# Side-chain changes in a nanobody modelled against a phage tail assembly protein

The target is a phage tail assembly protein from Pseudomonadota, or possibly one domain of it. The site examined combines helical surfaces with loops near both ends of the chain, and includes hydrophobic, polar and charged residues.

Target sequence: MVAKITKPAGADEDKKDLPAWLKPGDGFVDVVLSRALDLSGSKTTVLRVREVTVDDQLTVEEMKGSEARKEISLFANLCEVSPADIAKLPLRDYARLQASLGVFTD

Starting nanobody (VHH) sequence: QVQLQESGGGLVQAGGSLRLSCAGSGRLSSGSLLAWFRQAPGKEREFVSSIGWGNGSTVYRDSVKGRFTIARDNAANAVYLQMNSLKPEDTAVYYCAALDIRRVRTYWGQGTQVTVSS

The predicted pose of the binder on its target:
Amino acid sequence: MVAKITKPAGADEDKKDLPAWLKPGDGFVDVVLSRALDLSGSKTTVLRVREVTVDDQLTVEEMKGSEARKEISLFANLCEVSPADIAKLPLRDYARLQASLGVFTD
Amino acid sequence: QVQLQESGGGLVQAGGSLRLSCAGSGRLSSGSLLAWFRQAPGKEREFVSSIGWGNGSTVYRDSVKGRFTIARDNAANAVYLQMNSLKPEDTAVYYCAALDIRRVRTYWGQGTQVTVSS
């Protein structure tokens, strides 16, 4: 008598086909930077992006400034770093942050 | 550009049910959150529920958990709010909102009135 094979639980769709530099967790995603960066005096290789909420967006949306400046402020809040730290990121690492938002909504 | 139109509001007795619909025109991306807010007279607009357009993950304010259910229909470009066990405290104008996280932009509907009589 053969025990029934239990199919694996459906794959976590938020993790399928993710780049190696996106590491999802419980209520956050860790973004691996393309190289170690000096952010506010600390050598940083990973930025943790907290799960974005509706309140996070509405709070930032009310700020003055361009869409780009608001997005920088949103990432600063989610990563718990200064807007200046976000603004200094190499564009490839900034693009990694932008991609991380898809983990929360896809 | 996204436009949202709510429908399904009305007058209902306490304990009753209503189903709100939010029809979107324009493309909703997988990176959007769809949300219901409500505003009673003299009160601030408050969050009710949200759903991820892509992944279907839901969030509810505590006071509506177990009574309200948010759902999406990607093919119909629509979001719904099933409201059960309605209380007079649920009386408000209900607004549908689409939040484009990447652009940090929110699109609002015009609102639909829900009135719960005791």

All structures and binding outcomes described here came from computation, not from experiment. Residues are numbered sequentially along each chain, rather than by an antibody convention. Each design was made from the running best and compared with it.

## Design 1: glycine 52 to alanine, aspartate 100 to valine

These binder positions lie in CDR2 and CDR3, respectively. Their original contacts were unknown, because the starting nanobody could not be placed reliably on the target.

The pair was predicted to be advantageous and became the running best. Ala52 grazed target Phe104 and Thr105, and Val100 grazed target Gln57. Removing a negative charge may have suited the site's acidic residues, but neither change was tested alone.

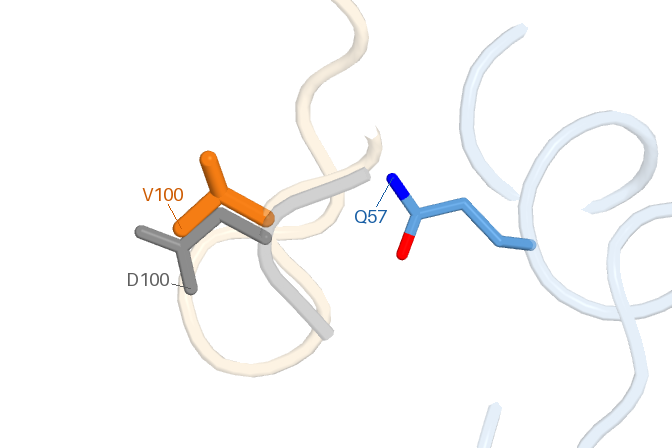
Aspartate 100 to valine beside target Gln57, with the old side chain gray, the new one orange and target residues blue. Throughout, dashed lines are the polar contacts of just the one model drawn; the text follows the consensus of the predictions, so the two can differ.

## Design 2: glycine 31 to proline, glycine 54 to arginine, leucine 99 to isoleucine, valine 100 to asparagine

Gly31 in CDR1 had brushed target Thr105 and Asp106, and Gly54 in CDR2 had made a backbone-to-backbone hydrogen bond with that threonine. In CDR3, Leu99 had rested against target Val54 and Gln57, with Val100 just reaching the glutamine.

The combination was predicted to be severely damaging, leaving no reliable binding mode. Replacing two glycines may have restricted the loop conformations, although the other changes could also have been responsible.

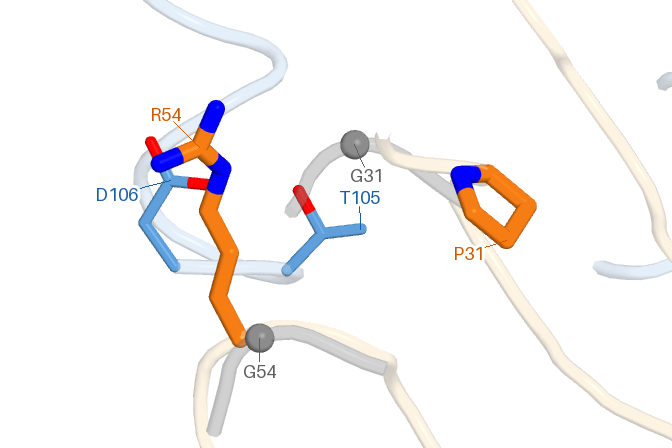
Glycine 54 to arginine and glycine 31 to proline, overlaid on the earlier pose near target Thr105 and Asp106.

## Design 3: glycine 31 to leucine, isoleucine 101 to leucine, arginine 102 to tyrosine

Binder Gly31 had lain at the edge of target Thr105 and Asp106. In CDR3, Ile101 had contacted target Val52, while Arg102 had formed a salt bridge with target Glu71 and leaned on Gln98.

These changes were predicted to be highly damaging, and the complex became uncertain. Tyrosine cannot supply arginine's positive charge, but that loss could not be separated from the other changes.

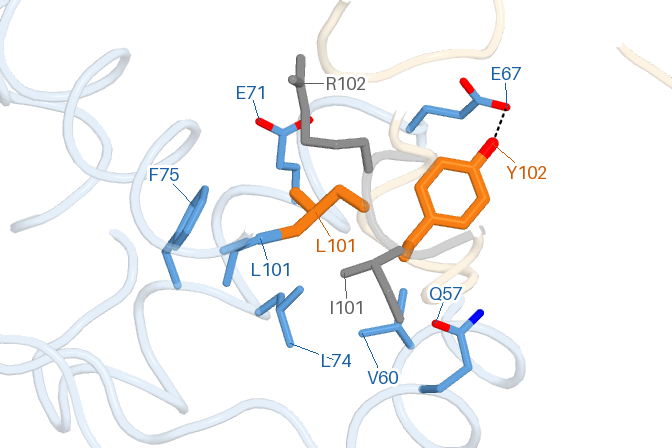
Isoleucine 101 to leucine and arginine 102 to tyrosine, with target residues including Gln57, Glu71 and Leu101.

## Design 4: arginine 102 to serine, arginine 105 to asparagine

Both changes removed a positive charge from CDR3. Arg102 had paired with target Glu71, and the backbone of Arg105 had hydrogen-bonded to target Gln57.

A strongly damaging effect was predicted, with no dependable pose. Asparagine could in principle keep a backbone bond, so altered loop shape or weaker overall attraction to the acidic surface may have contributed.

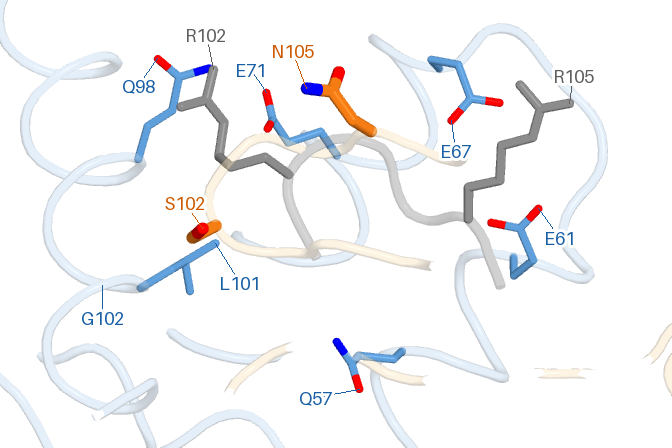
Arginine 102 to serine and arginine 105 to asparagine near target Gln57, Glu61 and Glu71.

## Design 5: serine 50 to tyrosine, valine 100 to histidine

Ser50 in CDR2 had made only marginal contact with target Val54, as had Val100 in CDR3 with target Gln57.

The pair was predicted to be very damaging, and the nanobody no longer had a clear placement. Light contact need not mean spare room, and either aromatic ring may have crowded the interface.

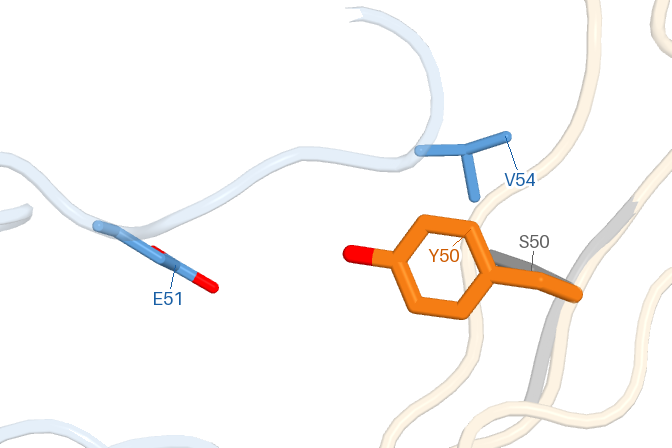
Serine 50 to tyrosine, overlaid on the earlier pose near target Glu51 and Val54.

## Design 6: serine 50 to tyrosine, leucine 99 to valine, arginine 103 to lysine

Binder Ser50 and Leu99 had both bordered target Val54, with the leucine also covering target Gln57. Arg103 in CDR3 had just reached target Glu67.

The set was predicted to be severely damaging and gave no trustworthy complex. Tyr50 again came under suspicion, though shortening Leu99 could also have weakened hydrophobic packing.

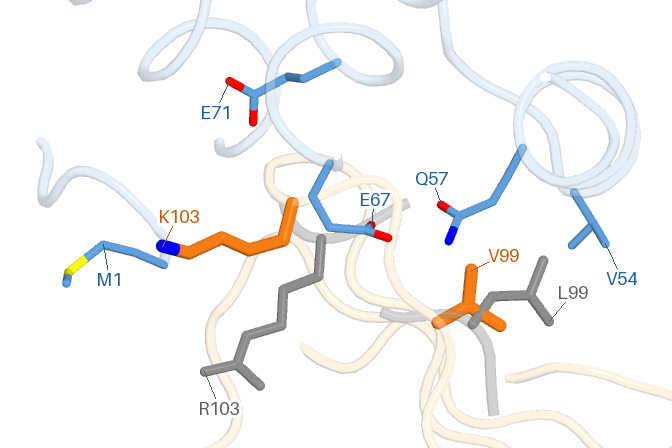
Leucine 99 to valine and arginine 103 to lysine, with target Val54, Gln57 and Glu67 among the residues drawn.

## Design 7: valine 104 to asparagine, arginine 105 to asparagine

In CDR3, Val104 had nestled among target Val60, Glu61, Lys70 and Glu71, beside the backbone bond from Arg105 to target Gln57.

Together the changes were predicted to be highly damaging, and the pose was unresolved. A polar amide probably fitted poorly against the target valine and the aliphatic parts of its charged neighbours. Asn105, shared with design 4, was another possible cause.

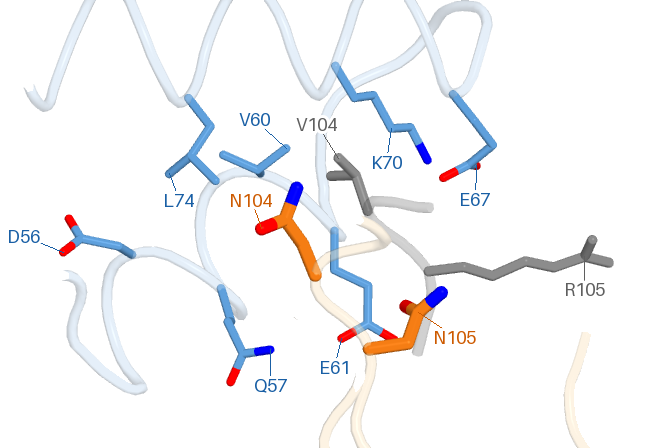
Valine 104 to asparagine and arginine 105 to asparagine near target Gln57, Val60, Glu61 and Lys70.

## Design 8: leucine 28 to isoleucine, serine 57 to asparagine, threonine 106 to serine

Neither Leu28 in CDR1 nor Ser57 in CDR2 had contacted the target consistently. Thr106 in CDR3 had hydrogen-bonded to target Gln57 and Glu61 and rested on Leu58.

This design was predicted to be advantageous and became the running best. Ser106 kept only the side-chain and backbone bonds to target Glu61, while the backbone of binder Ile101 gained one to target Gln57. Asn57 grazed target Phe104, and Ile28 still made no stable contact. CDR3 may have settled differently, but the contacts did not clearly explain the gain.

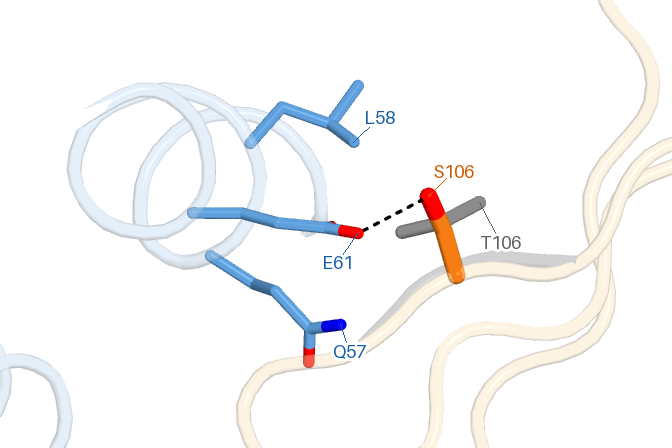
Threonine 106 to serine beside target Gln57, Leu58 and Glu61.

## Design 9: asparagine 55 to leucine, arginine 103 to lysine

Asn55 in CDR2 had hydrogen-bonded to the backbone of target Phe104 and Thr105 and lain against Thr105 and Asp106. Binder Arg103 had by now formed a salt bridge with target Glu67.

The prediction was for a strongly damaging effect. Leu55 kept the backbone bond to target Thr105 and added packing against Ala11 and Phe104, but lost the bond to Phe104. Lys103 scarcely reached target Glu67. Extra nonpolar contact apparently did not compensate for the lost polar interactions.

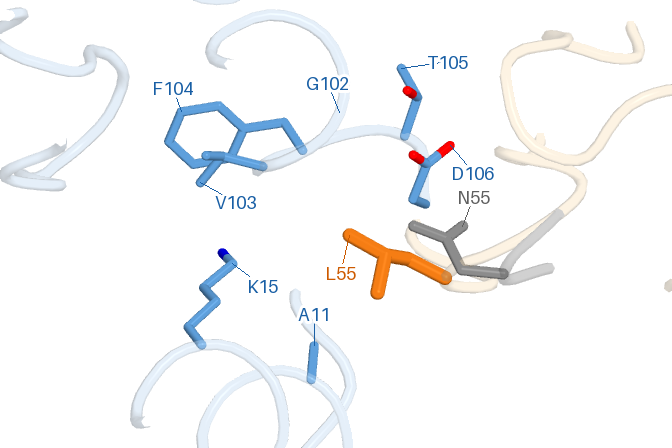
Asparagine 55 to leucine near target Ala11, Phe104, Thr105 and Asp106.

## Design 10: isoleucine 101 to leucine, arginine 103 to glutamate

Binder Ile101 had contacted target Gln57 through packing and a backbone hydrogen bond, and Arg103 had paired with target Glu67.

The changes were predicted to be advantageous, and both were carried forward. Leu101 lay against target Val52 and Gln57, while Glu103 placed a like charge near target Glu67. Better leucine packing may have outweighed that repulsion, although neither change was isolated. The salt bridge was evidently dispensable here, which cast more suspicion on Leu55 in design 9.

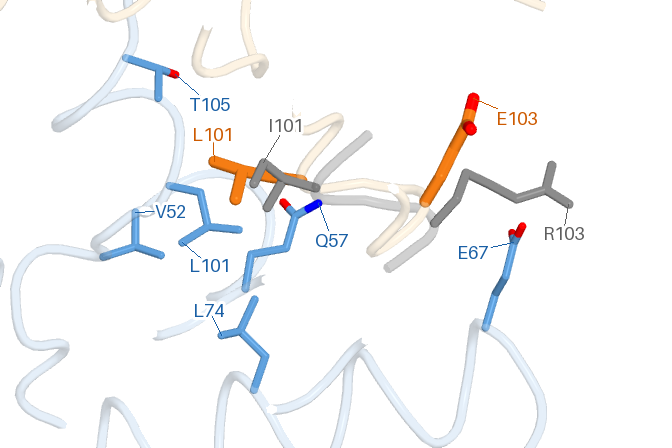
Isoleucine 101 to leucine and arginine 103 to glutamate near target Val52, Gln57 and Glu67.

## Design 11: glycine 54 to arginine, asparagine 57 to serine, arginine 102 to tyrosine

Binder Gly54 had bonded to the backbone of target Thr105, and Asn57 had skimmed target Thr6, Lys7, Pro8 and Phe104. Binder Arg102 had only grazed target Glu71.

The trio was predicted to be very damaging, with no credible pose. Arg54 and Tyr102 had each appeared in an earlier unfavorable design, and bulk at either position may have been hard to accommodate.

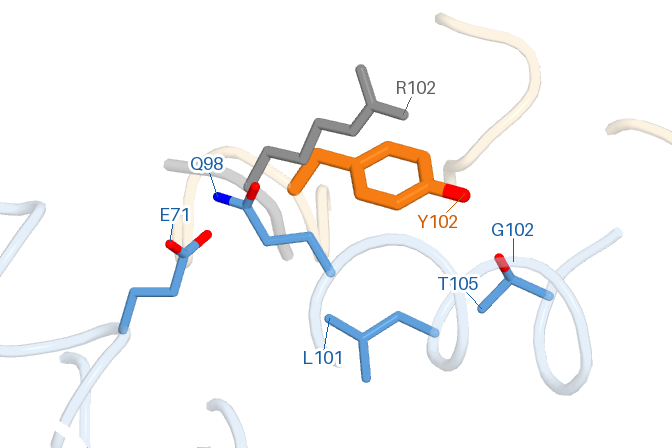
Arginine 102 to tyrosine, with target Glu71, Gln98 and Leu101 among the residues drawn.

## Design 12: serine 29 to proline, arginine 102 to serine

Ser29 in CDR1 had made no lasting target contact, and binder Arg102 had touched target Glu71 only lightly.

The pair was predicted to be tolerated, with essentially no difference, so the running best was retained. Pro29 made no stable contact either, and Ser102 still grazed target Glu71. A positive charge at 102 thus seemed unnecessary in this background, pointing toward Asn105 as the likelier problem in design 4.

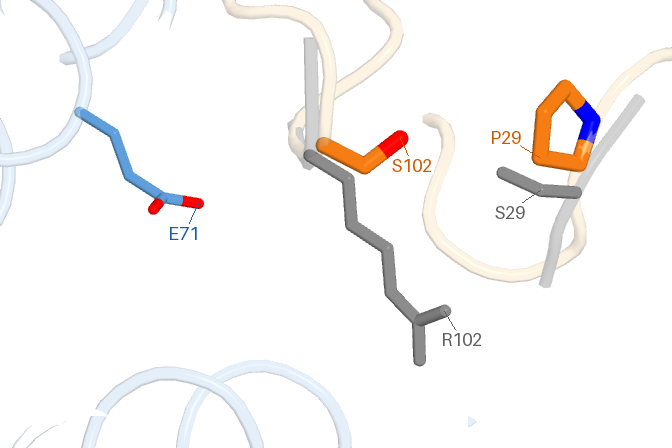
Arginine 102 to serine and serine 29 to proline, shown with target Glu71.

## Design 13: threonine 58 to isoleucine, leucine 101 to serine

Thr58 in CDR2 had brushed target Lys4 and Thr6, while binder Leu101 had covered target Val52 and Gln57.

A severely damaging outcome was predicted, and the binding mode became unreliable. Serine was probably too small and polar for a space that had accepted isoleucine and leucine, though Ile58 may have contributed.

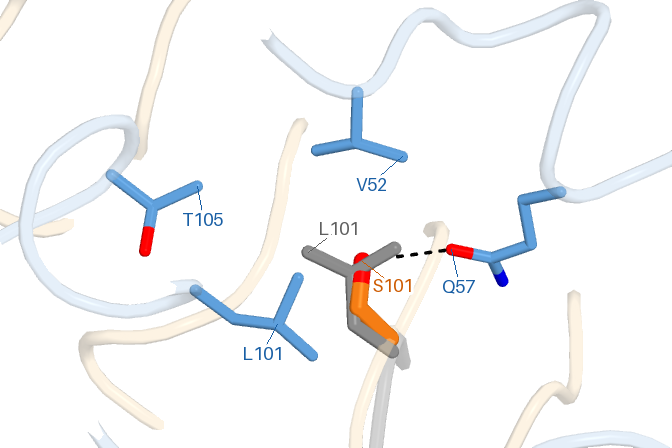
Leucine 101 to serine near target Val52, Gln57, Leu101 and Thr105.

## Design 14: asparagine 55 to isoleucine, valine 104 to serine

Binder Asn55 had bonded to the backbone of target Phe104 and Thr105. Binder Val104 had sat among target Val60, Glu61, Lys70 and Glu71.

These changes were predicted to be highly damaging and yielded no consistent complex. Echoing designs 7 and 9, they plausibly removed a useful hydrogen-bonding amide at one position and hydrophobic packing at the other.

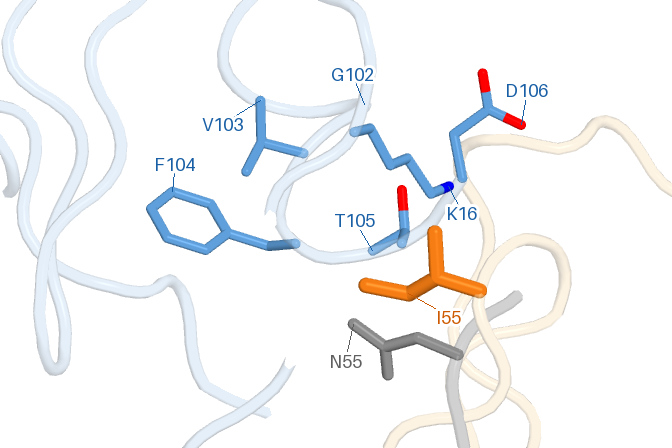
Asparagine 55 to isoleucine beside target Phe104, Thr105 and Asp106.

## Design 15: serine 29 to proline, glycine 31 to histidine, leucine 34 to methionine, alanine 52 to glycine

In CDR1, Ser29 and Leu34 had lacked persistent contacts, and Gly31 had grazed target Thr105 and Asp106. Binder Ala52 had lightly touched target Phe104 and Thr105.

The four changes were predicted to be advantageous and became part of the running best. His31 lay against target Leu101 and Gly102, hydrogen-bonded to the Gly102 backbone, and bonded to Asp106 through both side chain and backbone. Binder Ser30 lost its bond to that aspartate, but binder Leu33 and Leu101 gained packing on target Thr105 and Leu101, respectively. Gly52 just reached target Thr105, while Pro29 and Met34 made no stable contacts.

Histidine's ability both to pack and to hydrogen-bond offered a plausible explanation, since proline and leucine lack its polar ring. It was not tested alone, however.

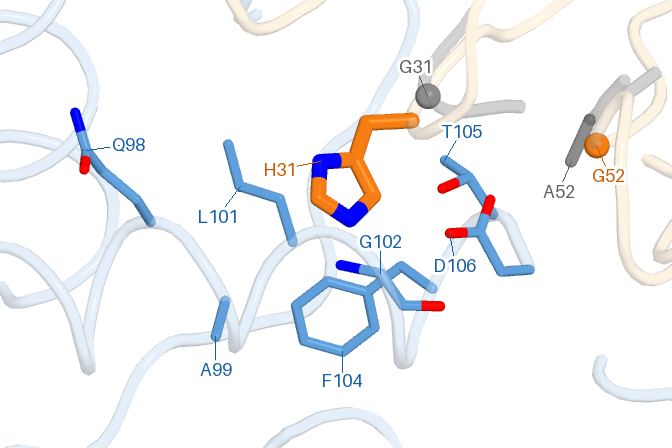
Glycine 31 to histidine and alanine 52 to glycine near target Leu101, Gly102, Thr105 and Asp106.

## Design 16: arginine 102 to tyrosine, glutamate 103 to histidine

Binder Arg102 had regained its salt bridge with target Glu71 and leaned on Gln98. Binder Glu103 had rested against target Glu67.

The pair was predicted to be strongly damaging. Tyr102 kept only the contact with target Gln98, while His103 lay against target Glu67 and made a backbone bond to Glu71. Binder Val100 and Val104 gained contacts, but Leu99 lost its packing on target Gln57 and Leu58. Because serine had been tolerated at 102, a shift of CDR3 around the new rings seemed a better explanation than lost charge alone.

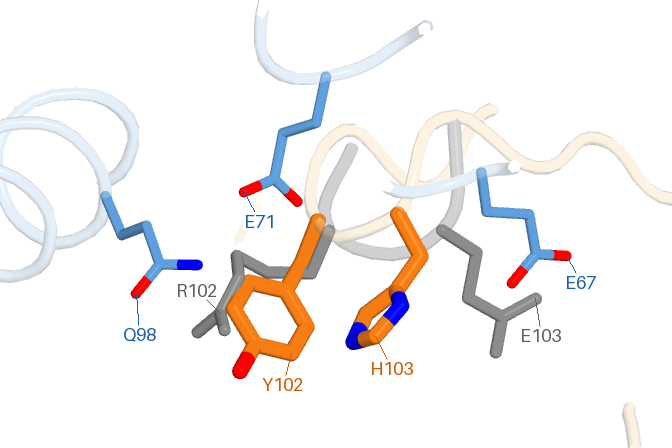
Arginine 102 to tyrosine and glutamate 103 to histidine near target Glu67, Glu71 and Gln98.

## Design 17: leucine 99 to lysine, arginine 102 to tyrosine

Binder Leu99 had fitted against target Val54, Gln57 and Leu58, and Arg102 had engaged target Glu71 and Gln98.

The result was predicted to be very damaging, with no reliable placement. Lysine would have brought a charge into a largely hydrophobic patch, and the recurring Tyr102 may have added to the penalty.

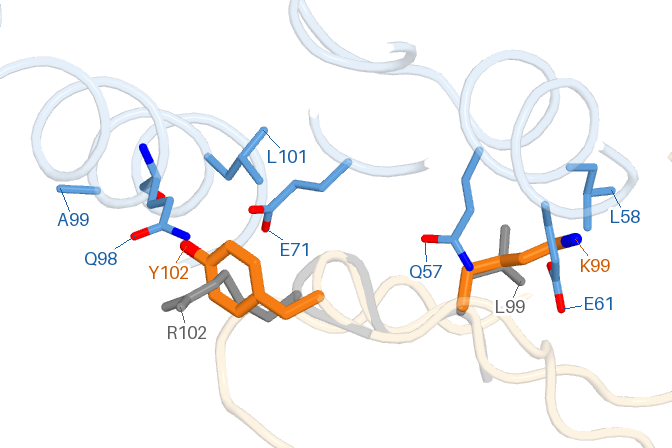
Arginine 102 to tyrosine and leucine 99 to lysine, overlaid on the earlier pose near target Gln57, Leu58, Glu71 and Gln98.

## The overall best design

Design 15, which also inherited changes from designs 1, 8 and 10, was the overall best. It had a confidently modelled interface and was predicted to bind far better than the starting nanobody.

Final sequence: QVQLQESGGGLVQAGGSLRLSCAGSGRIPSHSLMAWFRQAPGKEREFVSSIGWGNGNTVYRDSVKGRFTIARDNAANAVYLQMNSLKPEDTAVYYCAALVLREVRSYWGQGTQVTVSS

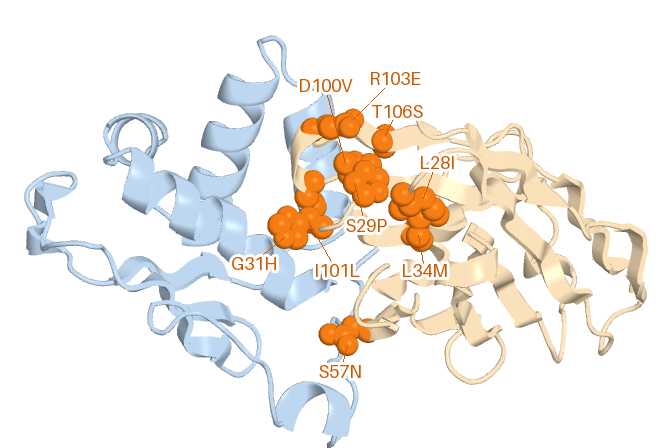
The final complex, with the target pale blue, the binder pale orange and side chains differing from the start shown as orange spheres.

## What the predictions favored at this site

Along the target's helices, the predictions favored aliphatic CDR3 side chains: Leu99 against target Val54 and Leu58, Leu101 against target Val52 and Leu101, and Val104 against target Val60. Framework Phe37 and Phe47 also covered target Val54, while binder Val59 and Arg61 met the target's N-terminal segment; none of these four was varied.

Polar contacts surrounded this packing. The backbones of binder Leu101 and Arg105 bonded to target Gln57, and the small hydroxyl side chain of Ser106 bonded to target Glu61. At the target's C terminus, the favored partners were the polar ring of His31, the backbone of Gly54 and the amide of Asn55. Salt bridges appeared less decisive, since designs with serine at 102 or glutamate at 103 held up.

The predictions argued against tyrosine at binder positions 50 and 102, arginine at 54, aliphatic residues at 55, replacement of Leu99, polar residues at 101 and 104, and asparagine at 105. Every design combined several changes, so these preferences remain inferences from recurring patterns.